Researcher: The target is the UPF0145 protein YbjQ from Escherichia coli O8.

Target sequence: MQFSTTPTLEGQTIVEYCGVVTGEAILGANIFRDFFAGIRDIVGGRSGAYEKELRKAREIAFEELGSQARALGADAVVGIDIDYETVGQNGSMLMVSVSGTAVKTRR

Starting nanobody, numbered sequentially along the chain: QVQLQESGGGLVQPGGSLRLSCAASGFTFSKYTMNWVRQAPGEGREWVSSISWYTGRTYYADSVKGRFTIARDNVKNTLYLLMDSLKSDDTAVYYCARPNFNPEGLSNEFDSWGQGTQVTVSS

Computed backbone of the complex, before any changes:
Amino acid sequence: MQFSTTPTLEGQTIVEYCGVVTGEAILGANIFRDFFAGIRDIVGGRSGAYEKELRKAREIAFEELGSQARALGADAVVGIDIDYETVGQNGSMLMVSVSGTAVKTRR
Amino acid sequence: QVQLQESGGGLVQPGGSLRLSCAASGFTFSKYTMNWVRQAPGEGREWVSSISWYTGRTYYADSVKGRFTIARDNVKNTLYLLMDSLKSDDTAVYYCARPNFNPEGLSNEFDSWGQGTQVTVSS
Repeated sequence: MQFSTTPTLEGQTIVEYCGVVTGEAILGANIFRDFFAGIRDIVGGRSGAYEKELRKAREIAFEELGSQARALGADAVVGIDIDYETVGQNGSMLMVSVSGTAVKTRR
Repeated sequence: QVQLQESGGGLVQPGGSLRLSCAASGFTFSKYTMNWVRQAPGEGREWVSSISWYTGRTYYADSVKGRFTIARDNVKNTLYLLMDSLKSDDTAVYYCARPNFNPEGLSNEFDSWGQGTQVTVSS
């Protein structure tokens, strides 16, 4: 399954629009409470651990996106958008959300 | 080293049932979305089903919806495919597959495959 933020793929022709697909993952408050509670841009070493968790959340979201696209018979997902939002009571969690259009392509 | 071993294939009549198993080792099975993929003679590989490790959601190709059920046992490191109402079109070698997210190519390809188990549906 190929992913792109662009509406088209170089060297490929879109032959079918299969539908909108999404994927989400949530980082829980435990990450913030136990190690980085209330701390953001101030501590560089701790930001590296936070970035690892964000990468894992993105991977999860893209795995879900890909599974939805496969279920629609797609070859690729184009027009991908990645969003980060605070969620939960008092904004205690971070959600990574990805969306795109599942398509069939021909080279 | 990643190892995937499929079993449970065989010869069945149309309308019959089979349960496929895939034993996994050499990686943290509980942290991977797992897939079933099949290949009919002379054809390309066709994705059949996925089960997410994070959400537990299941996904199916339209050709198998309502007939096949994917499941996993993270204690036994085993993936299952329960196949009901089998048709001649289901005749293929069935593989379990581990996904690989490629950040450089922004792709989700399968990087590990079992040897496959033959399912034959004949009238």

Modeller: All the structures and outcomes here are computed predictions, with no experimental measurement behind them.

Researcher: The first trial makes S107A and N108S in the nanobody's CDR3. What happens?

Modeller: Predicted affinity decreases, so the starting design remains the parent. Neither version can be placed reliably on the target, which leaves no contacts to explain the difference.

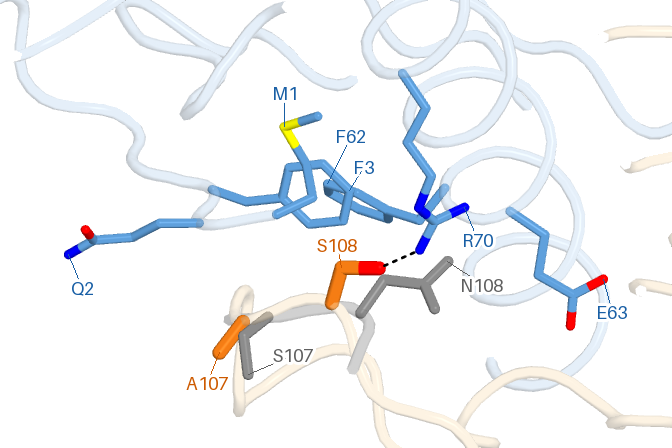
S107A and N108S near target Met1, Phe3, Phe62 and Arg70, with old side chains gray, new ones orange and target residues blue. The close-ups each come from a single predicted structure, whose polar contacts are dashed; some don't hold up in repeat predictions, and the text doesn't count them.

Researcher: What about Y59F in CDR2 with L106I in CDR3?

Modeller: The pair underperforms in silico and is dropped. One edit removes a hydroxyl and the other moves a side-chain branch, but with the binding mode uncertain before and after, the cause is unclear.

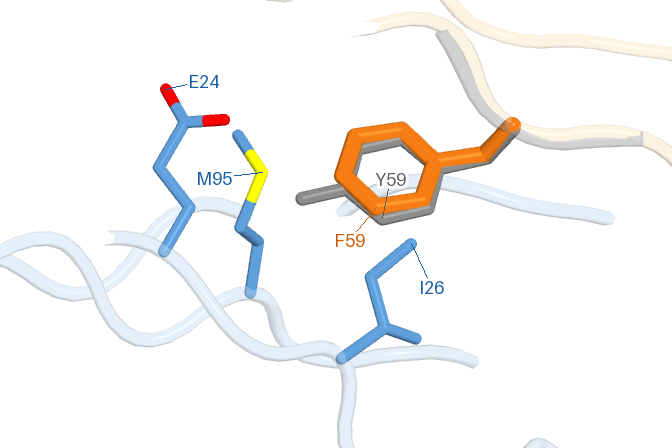
Y59F near target Glu24, Ile26 and Met95, with the parent overlaid on the variant's pose.

Researcher: And P99L, near the beginning of CDR3?

Modeller: It is predicted to boost binding greatly, and this variant becomes the parent. The nanobody now takes a well-defined position, with its Leu99 resting against Glu63 on a target helix. Proline restricts the backbone and lacks an amide hydrogen, so leucine may help both by supplying a packing surface and by letting the loop adopt a more suitable shape.

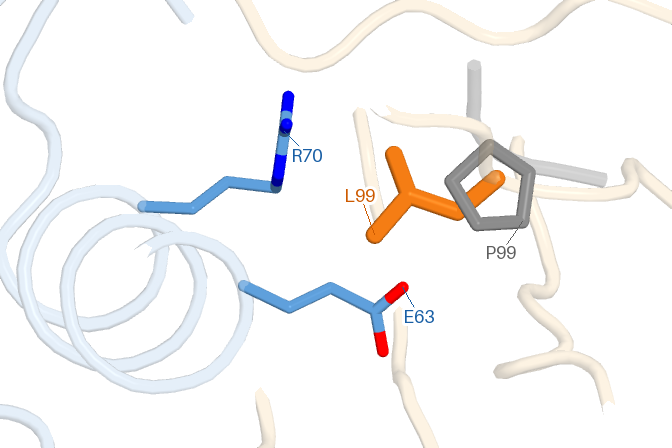
P99L beside target Glu63 and Arg70.

Researcher: With Leu99 in place, what does L106F do in CDR3?

Modeller: Predicted affinity is essentially unchanged, and the parent keeps leucine. Either residue forms a backbone-to-backbone hydrogen bond with Phe3 in a target strand, an interaction that needs no particular side chain. Leucine also lies against Phe3, a contact the new ring does not reproduce here.

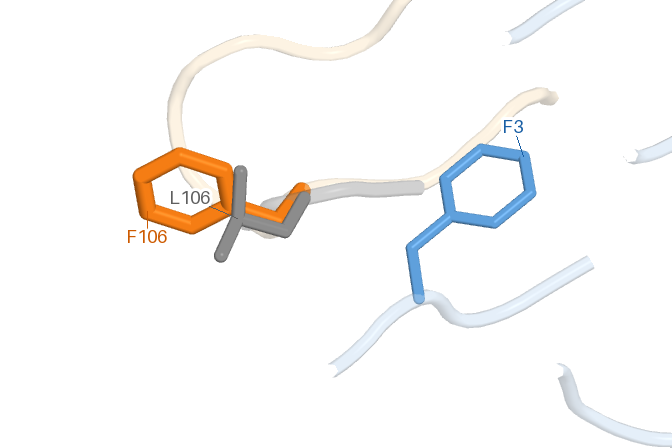
L106F next to target Phe3.

Researcher: How does Y54F in CDR2 fare?

Modeller: The modelled interaction gets much weaker, so tyrosine stays. The parent's Tyr54 nestles against target Ala25 and Ile60 and hydrogen-bonds to the backbone of target Ile26. Phenylalanine lacks only the hydroxyl, yet the variant has no dependable placement. That suggests the hydrogen bond is an important anchor, which the ring alone cannot replace.

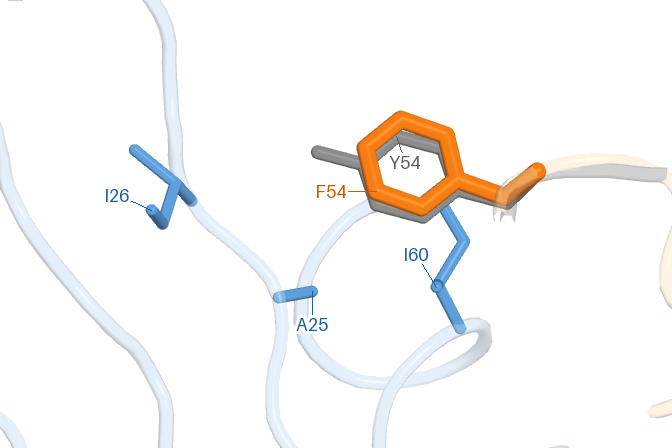
Y54F overlaid on the parent's pose, with target Ala25, Ile26 and Ile60.

Researcher: Suppose Y54F comes together with S52Y, also in CDR2?

Modeller: That combination is far inferior by the score and is discarded. In the parent, Ser52 hydrogen-bonds to target Glu64, whereas the variant finds no clear binding position. A tyrosine might crowd the serine's site, but Y54F is already very damaging alone, so the share due to S52Y is unknown.

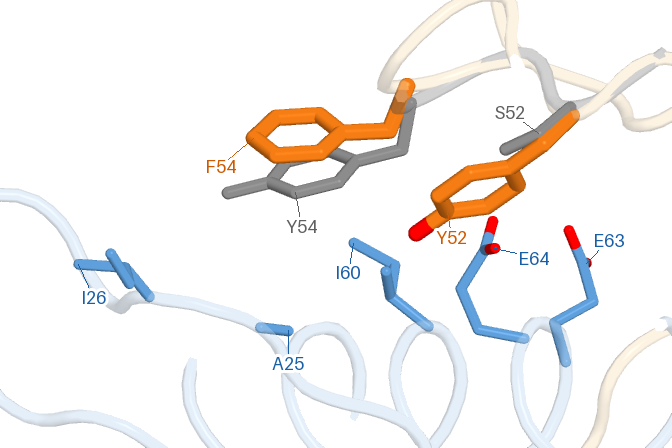
S52Y and Y54F overlaid on the parent's pose, with target Ile26, Ile60 and Glu64.

Researcher: What comes of S52K in CDR2 plus F101V in CDR3?

Modeller: They are predicted to diminish binding, and neither is kept. The nanobody sits differently: its Lys52 forms salt bridges with target Glu24 and Glu64 and a hydrogen bond to the Glu24 backbone. Its Val101 also lies against Glu24, whereas Phe101 lay against target Phe3, Glu59 and Phe62. The new charge pairs may fail to repay the lost aromatic packing, though this trial cannot separate the edits.

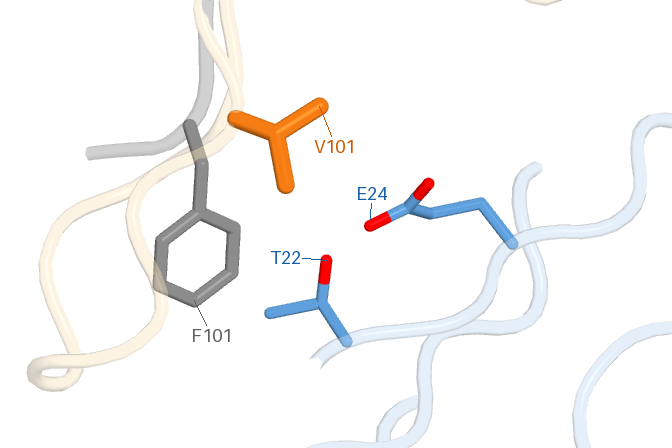
F101V near target Thr22 and Glu24, with the parent overlaid on the variant's pose.

Researcher: What does T33Y do in CDR1?

Modeller: Predicted affinity decreases sharply, and the parent stands. Its Thr33 hydrogen-bonds to target Glu63, while the tyrosine variant cannot be positioned with any certainty. Tyrosine has a hydroxyl too, but at the end of a large ring that probably does not fit so close to the helix.

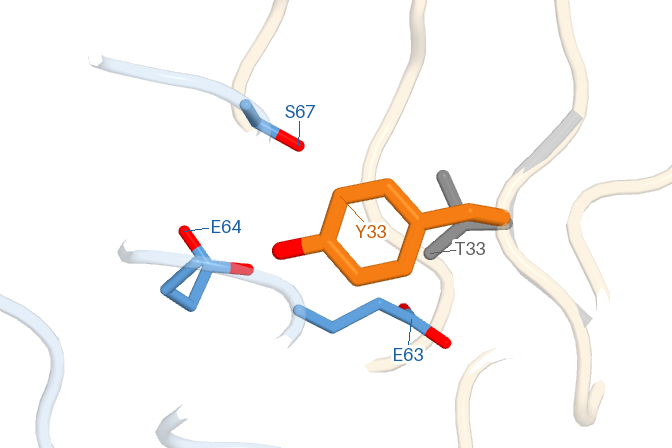
T33Y overlaid on the parent's pose, with target Glu63, Glu64 and Ser67.

Researcher: And Y54V in CDR2?

Modeller: It underperforms heavily in silico and is set aside. No trustworthy binding mode emerges. Valine has neither the hydroxyl that bonds to target Ile26 nor the ring that meets target Ala25 and Ile60, so being hydrophobic again seems insufficient at this position.

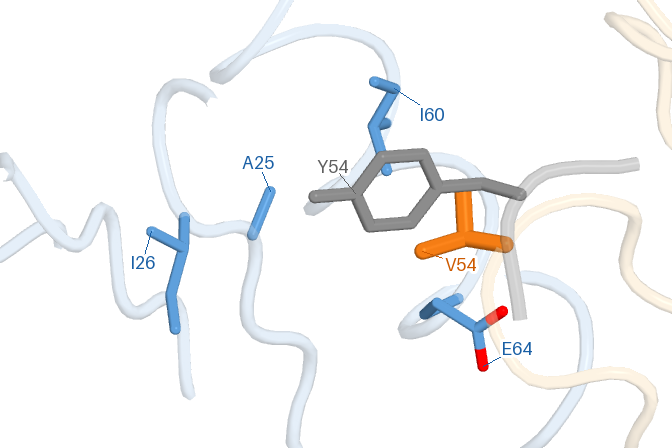
Y54V with target Ala25, Ile26, Ile60 and Glu64.

Researcher: How about two histidines in CDR2, W53H and Y59H?

Modeller: The modelled interaction gets weaker, so the parent is unchanged. Its Trp53 leans on target Lys56 and Ile60, while His53 only grazes Ile60 and Glu63. Its Tyr59 hydrogen-bonds to target Glu64 and covers Ser67, Gln68 and Ala71, of which His59 retains just Ser67. Elsewhere, binder Arg57 gains a salt bridge with target Glu64 and the binder's Asn108 backbone bonds to target Arg70, but binder Thr55 stops pressing against Glu64. The smaller rings plausibly cover too little of the target.

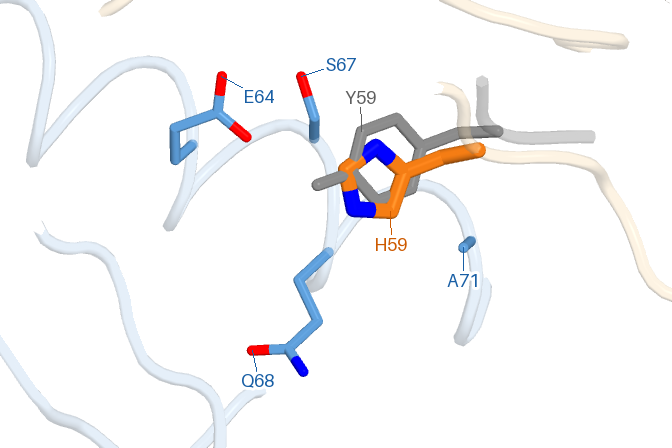
Y59H alongside target Glu64, Ser67, Gln68 and Ala71.

Researcher: What happens with T55S in CDR2 and G105R in CDR3?

Modeller: Predicted affinity increases, and both edits pass into the parent. Binder Ser55 keeps threonine's hydrogen bond to target Glu64 without its packing, and position 105 has no lasting target contact as either glycine or arginine. The hydrogen bonds from binder Thr33 to target Glu63 and from binder Tyr59 to target Glu64 disappear. These contacts don't explain the gain, and neither edit can be credited alone.

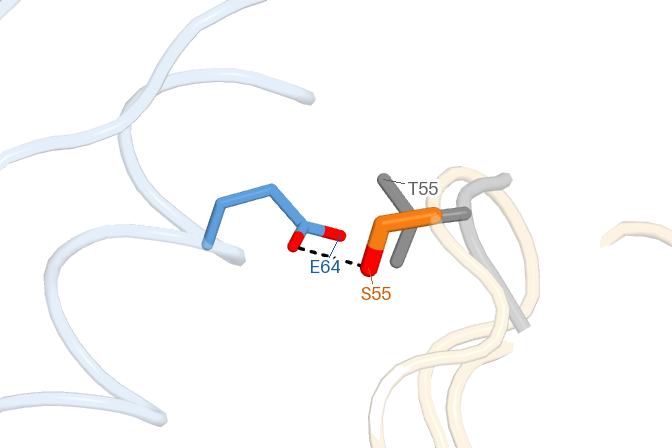
T55S beside target Glu64.

Researcher: On that parent, what does L99R do in CDR3?

Modeller: It is predicted to diminish binding severely, so leucine stays. Binder Arg99 gives up the contact with target Glu63, instead touching and hydrogen-bonding to Ser67, and its positive charge ends up near target Arg70. Binder Asn108 also loses its hydrogen bond to the backbone of target Phe62. Charge repulsion is a likely contributor: a nearby glutamate does not guarantee that arginine suits a site.

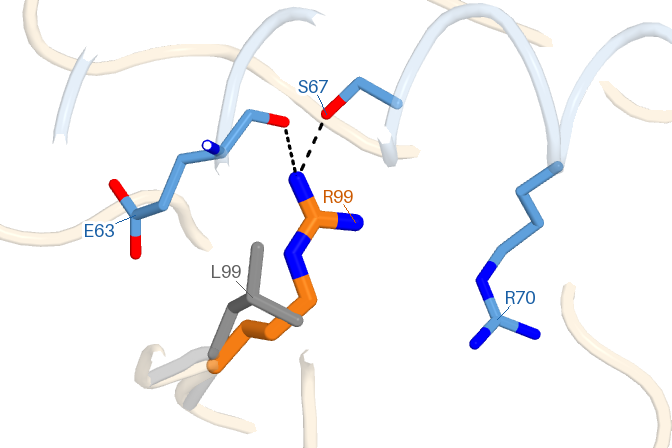
L99R among target Glu63, Ser67 and Arg70.

Researcher: And Y59R in CDR2 together with F101L in CDR3?

Modeller: By the score, this variant is far inferior, and it is dropped. Its position on the target is unresolved. The parent's Tyr59 lies across target Ser67, Gln68 and Ala71, and its Phe101 meets target Phe3, Glu59 and Phe62. Both flat rings go at once, so either loss, or the added charge, could be responsible.

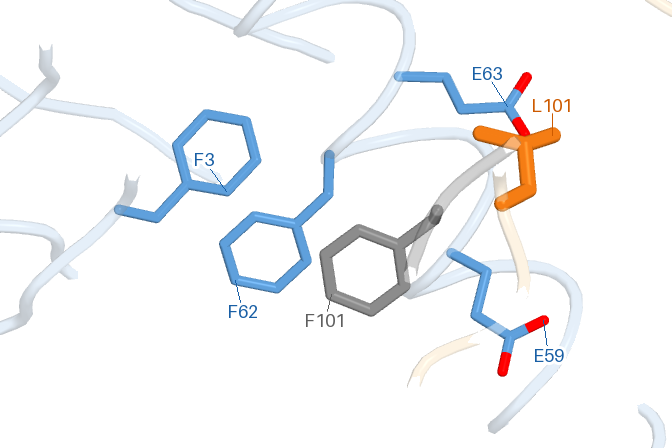
F101L overlaid on the parent's pose, with target Phe3, Glu59 and Phe62.

Researcher: What about T33I in CDR1 with N108V in CDR3?

Modeller: The modelled interaction gets far weaker, and neither edit carries forward. The parent's Thr33 only brushes target Glu63 and Ser67, but its Asn108 pairs backbones with target Met1, rests on Phe3 and hydrogen-bonds to the Phe62 backbone. The variant has no settled placement. Valine cannot supply that side-chain hydrogen bond, which may matter, although the bulkier Ile33 could also contribute.

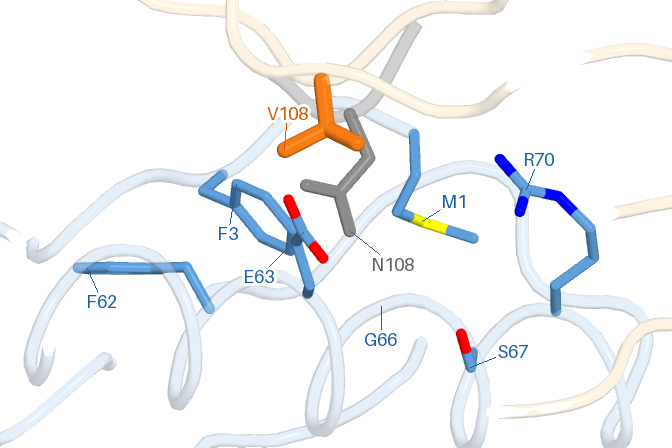
N108V overlaid on the parent's pose, with target Met1, Phe3 and Phe62.

Researcher: How does N108Q do by itself?

Modeller: It underperforms the parent in silico, so asparagine remains. Binder Gln108 preserves the backbone pairing with target Met1 and the contact with Phe3, but misses the bond to the Phe62 backbone. Binder Thr33 regains its bond to target Glu63, without offsetting the change. Glutamine carries the same amide one carbon farther out, so reach appears to matter.

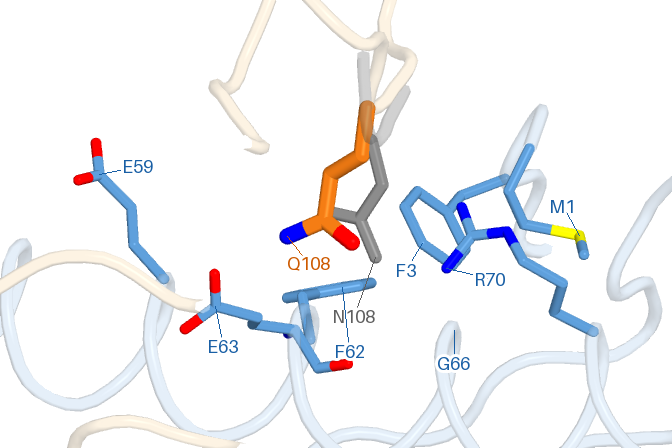
N108Q near target Met1, Phe3, Phe62 and Glu63.

Researcher: And Y54I in CDR2 combined with N108E in CDR3?

Modeller: Predicted affinity decreases steeply, and the parent is retained. Binder Ile54 still touches target Ile60 but loses Ala25 and the bond to Ile26. Binder Glu108 keeps the backbone pairing with target Met1, sits against Met1, Phe3 and Gly66, and forms a salt bridge with Arg70, but lacks the bond to Phe62. Binder Tyr59 recovers its bond to target Glu64. The gains seem unable to replace the side-chain bonds to the target's backbone, though each edit's share is unknown.

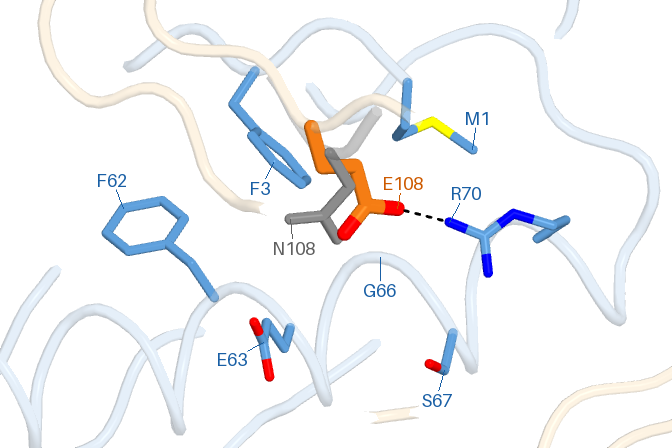
N108E with target Met1, Phe3, Phe62, Gly66 and Arg70.

Researcher: What do N100H and L106F do together in CDR3?

Modeller: The pair outperforms the parent in silico, and both are kept. Binder Asn100 only skims target Glu63, and His100 has no persistent target contact. Binder Phe106 retains leucine's backbone bond and packing with target Phe3, and now also reaches Ser4 and Phe62. That broader aromatic contact may help, but L106F alone made no real difference in an earlier parent. Any benefit from it may depend on His100 or on the intervening T55S and G105R.

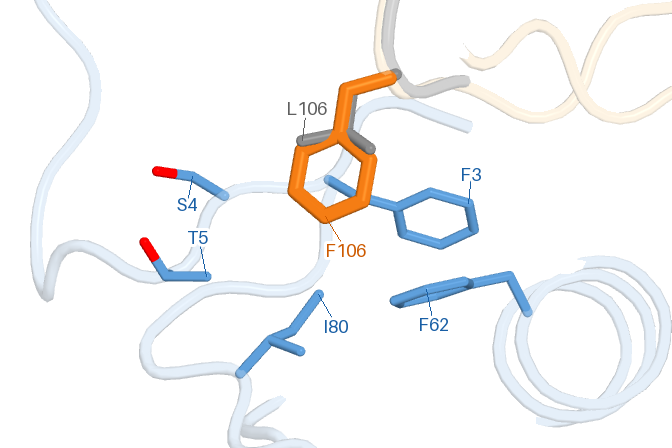
L106F among target Phe3, Ser4, Thr5, Phe62 and Ile80.

Researcher: Which design ranks best overall?

Modeller: This last one, carrying T55S, P99L, N100H, G105R and L106F. It is far superior to the start by the score, and its interface is predicted with confidence.

Its sequence: QVQLQESGGGLVQPGGSLRLSCAASGFTFSKYTMNWVRQAPGEGREWVSSISWYSGRTYYADSVKGRFTIARDNVKNTLYLLMDSLKSDDTAVYYCARLHFNPERFSNEFDSWGQGTQVTVSS

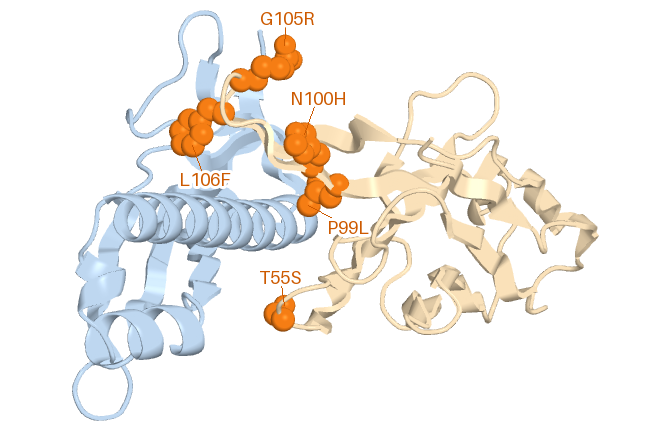
The whole final complex, with the target pale blue, the binder pale orange and side chains that differ from the start as orange spheres.

Researcher: What does this target want from a binder?

Modeller: The predictions favor aromatic coverage combined with precisely placed hydrogen bonds. In CDR2, that means Tyr54, whose ring meets target Ala25 and Ile60 while its hydroxyl reaches the Ile26 backbone. Small hydroxyl side chains at binder positions 52 and 55 bond to target Glu64. Binder Trp53 covers target Ile60, and binder Tyr59 covers target Ser67, Gln68 and Ala71. The nanobody's framework Trp47 and CDR3 Phe110 both lie against target Arg70, though neither is varied here.

In CDR3, the predictions favor leucine at 99 against target Glu63, and phenylalanine at 101 against target Phe3 and Phe62, joined by binder Phe106 in the final combination. Binder positions 106 and 108 pair backbones with the target's first strand, and asparagine at 108 has the reach to bond to the target's Phe62 backbone.

They argue against proline or arginine at binder position 99, a large ring at 33, any tested replacement of Tyr54 or Asn108, and the combinations that shrink or remove the rings at 53, 59 and 101. Every variant that gains a salt bridge while giving up existing contacts ranks lower, so the predictions favor preserving the packing and backbone hydrogen bonds over adding charge pairs.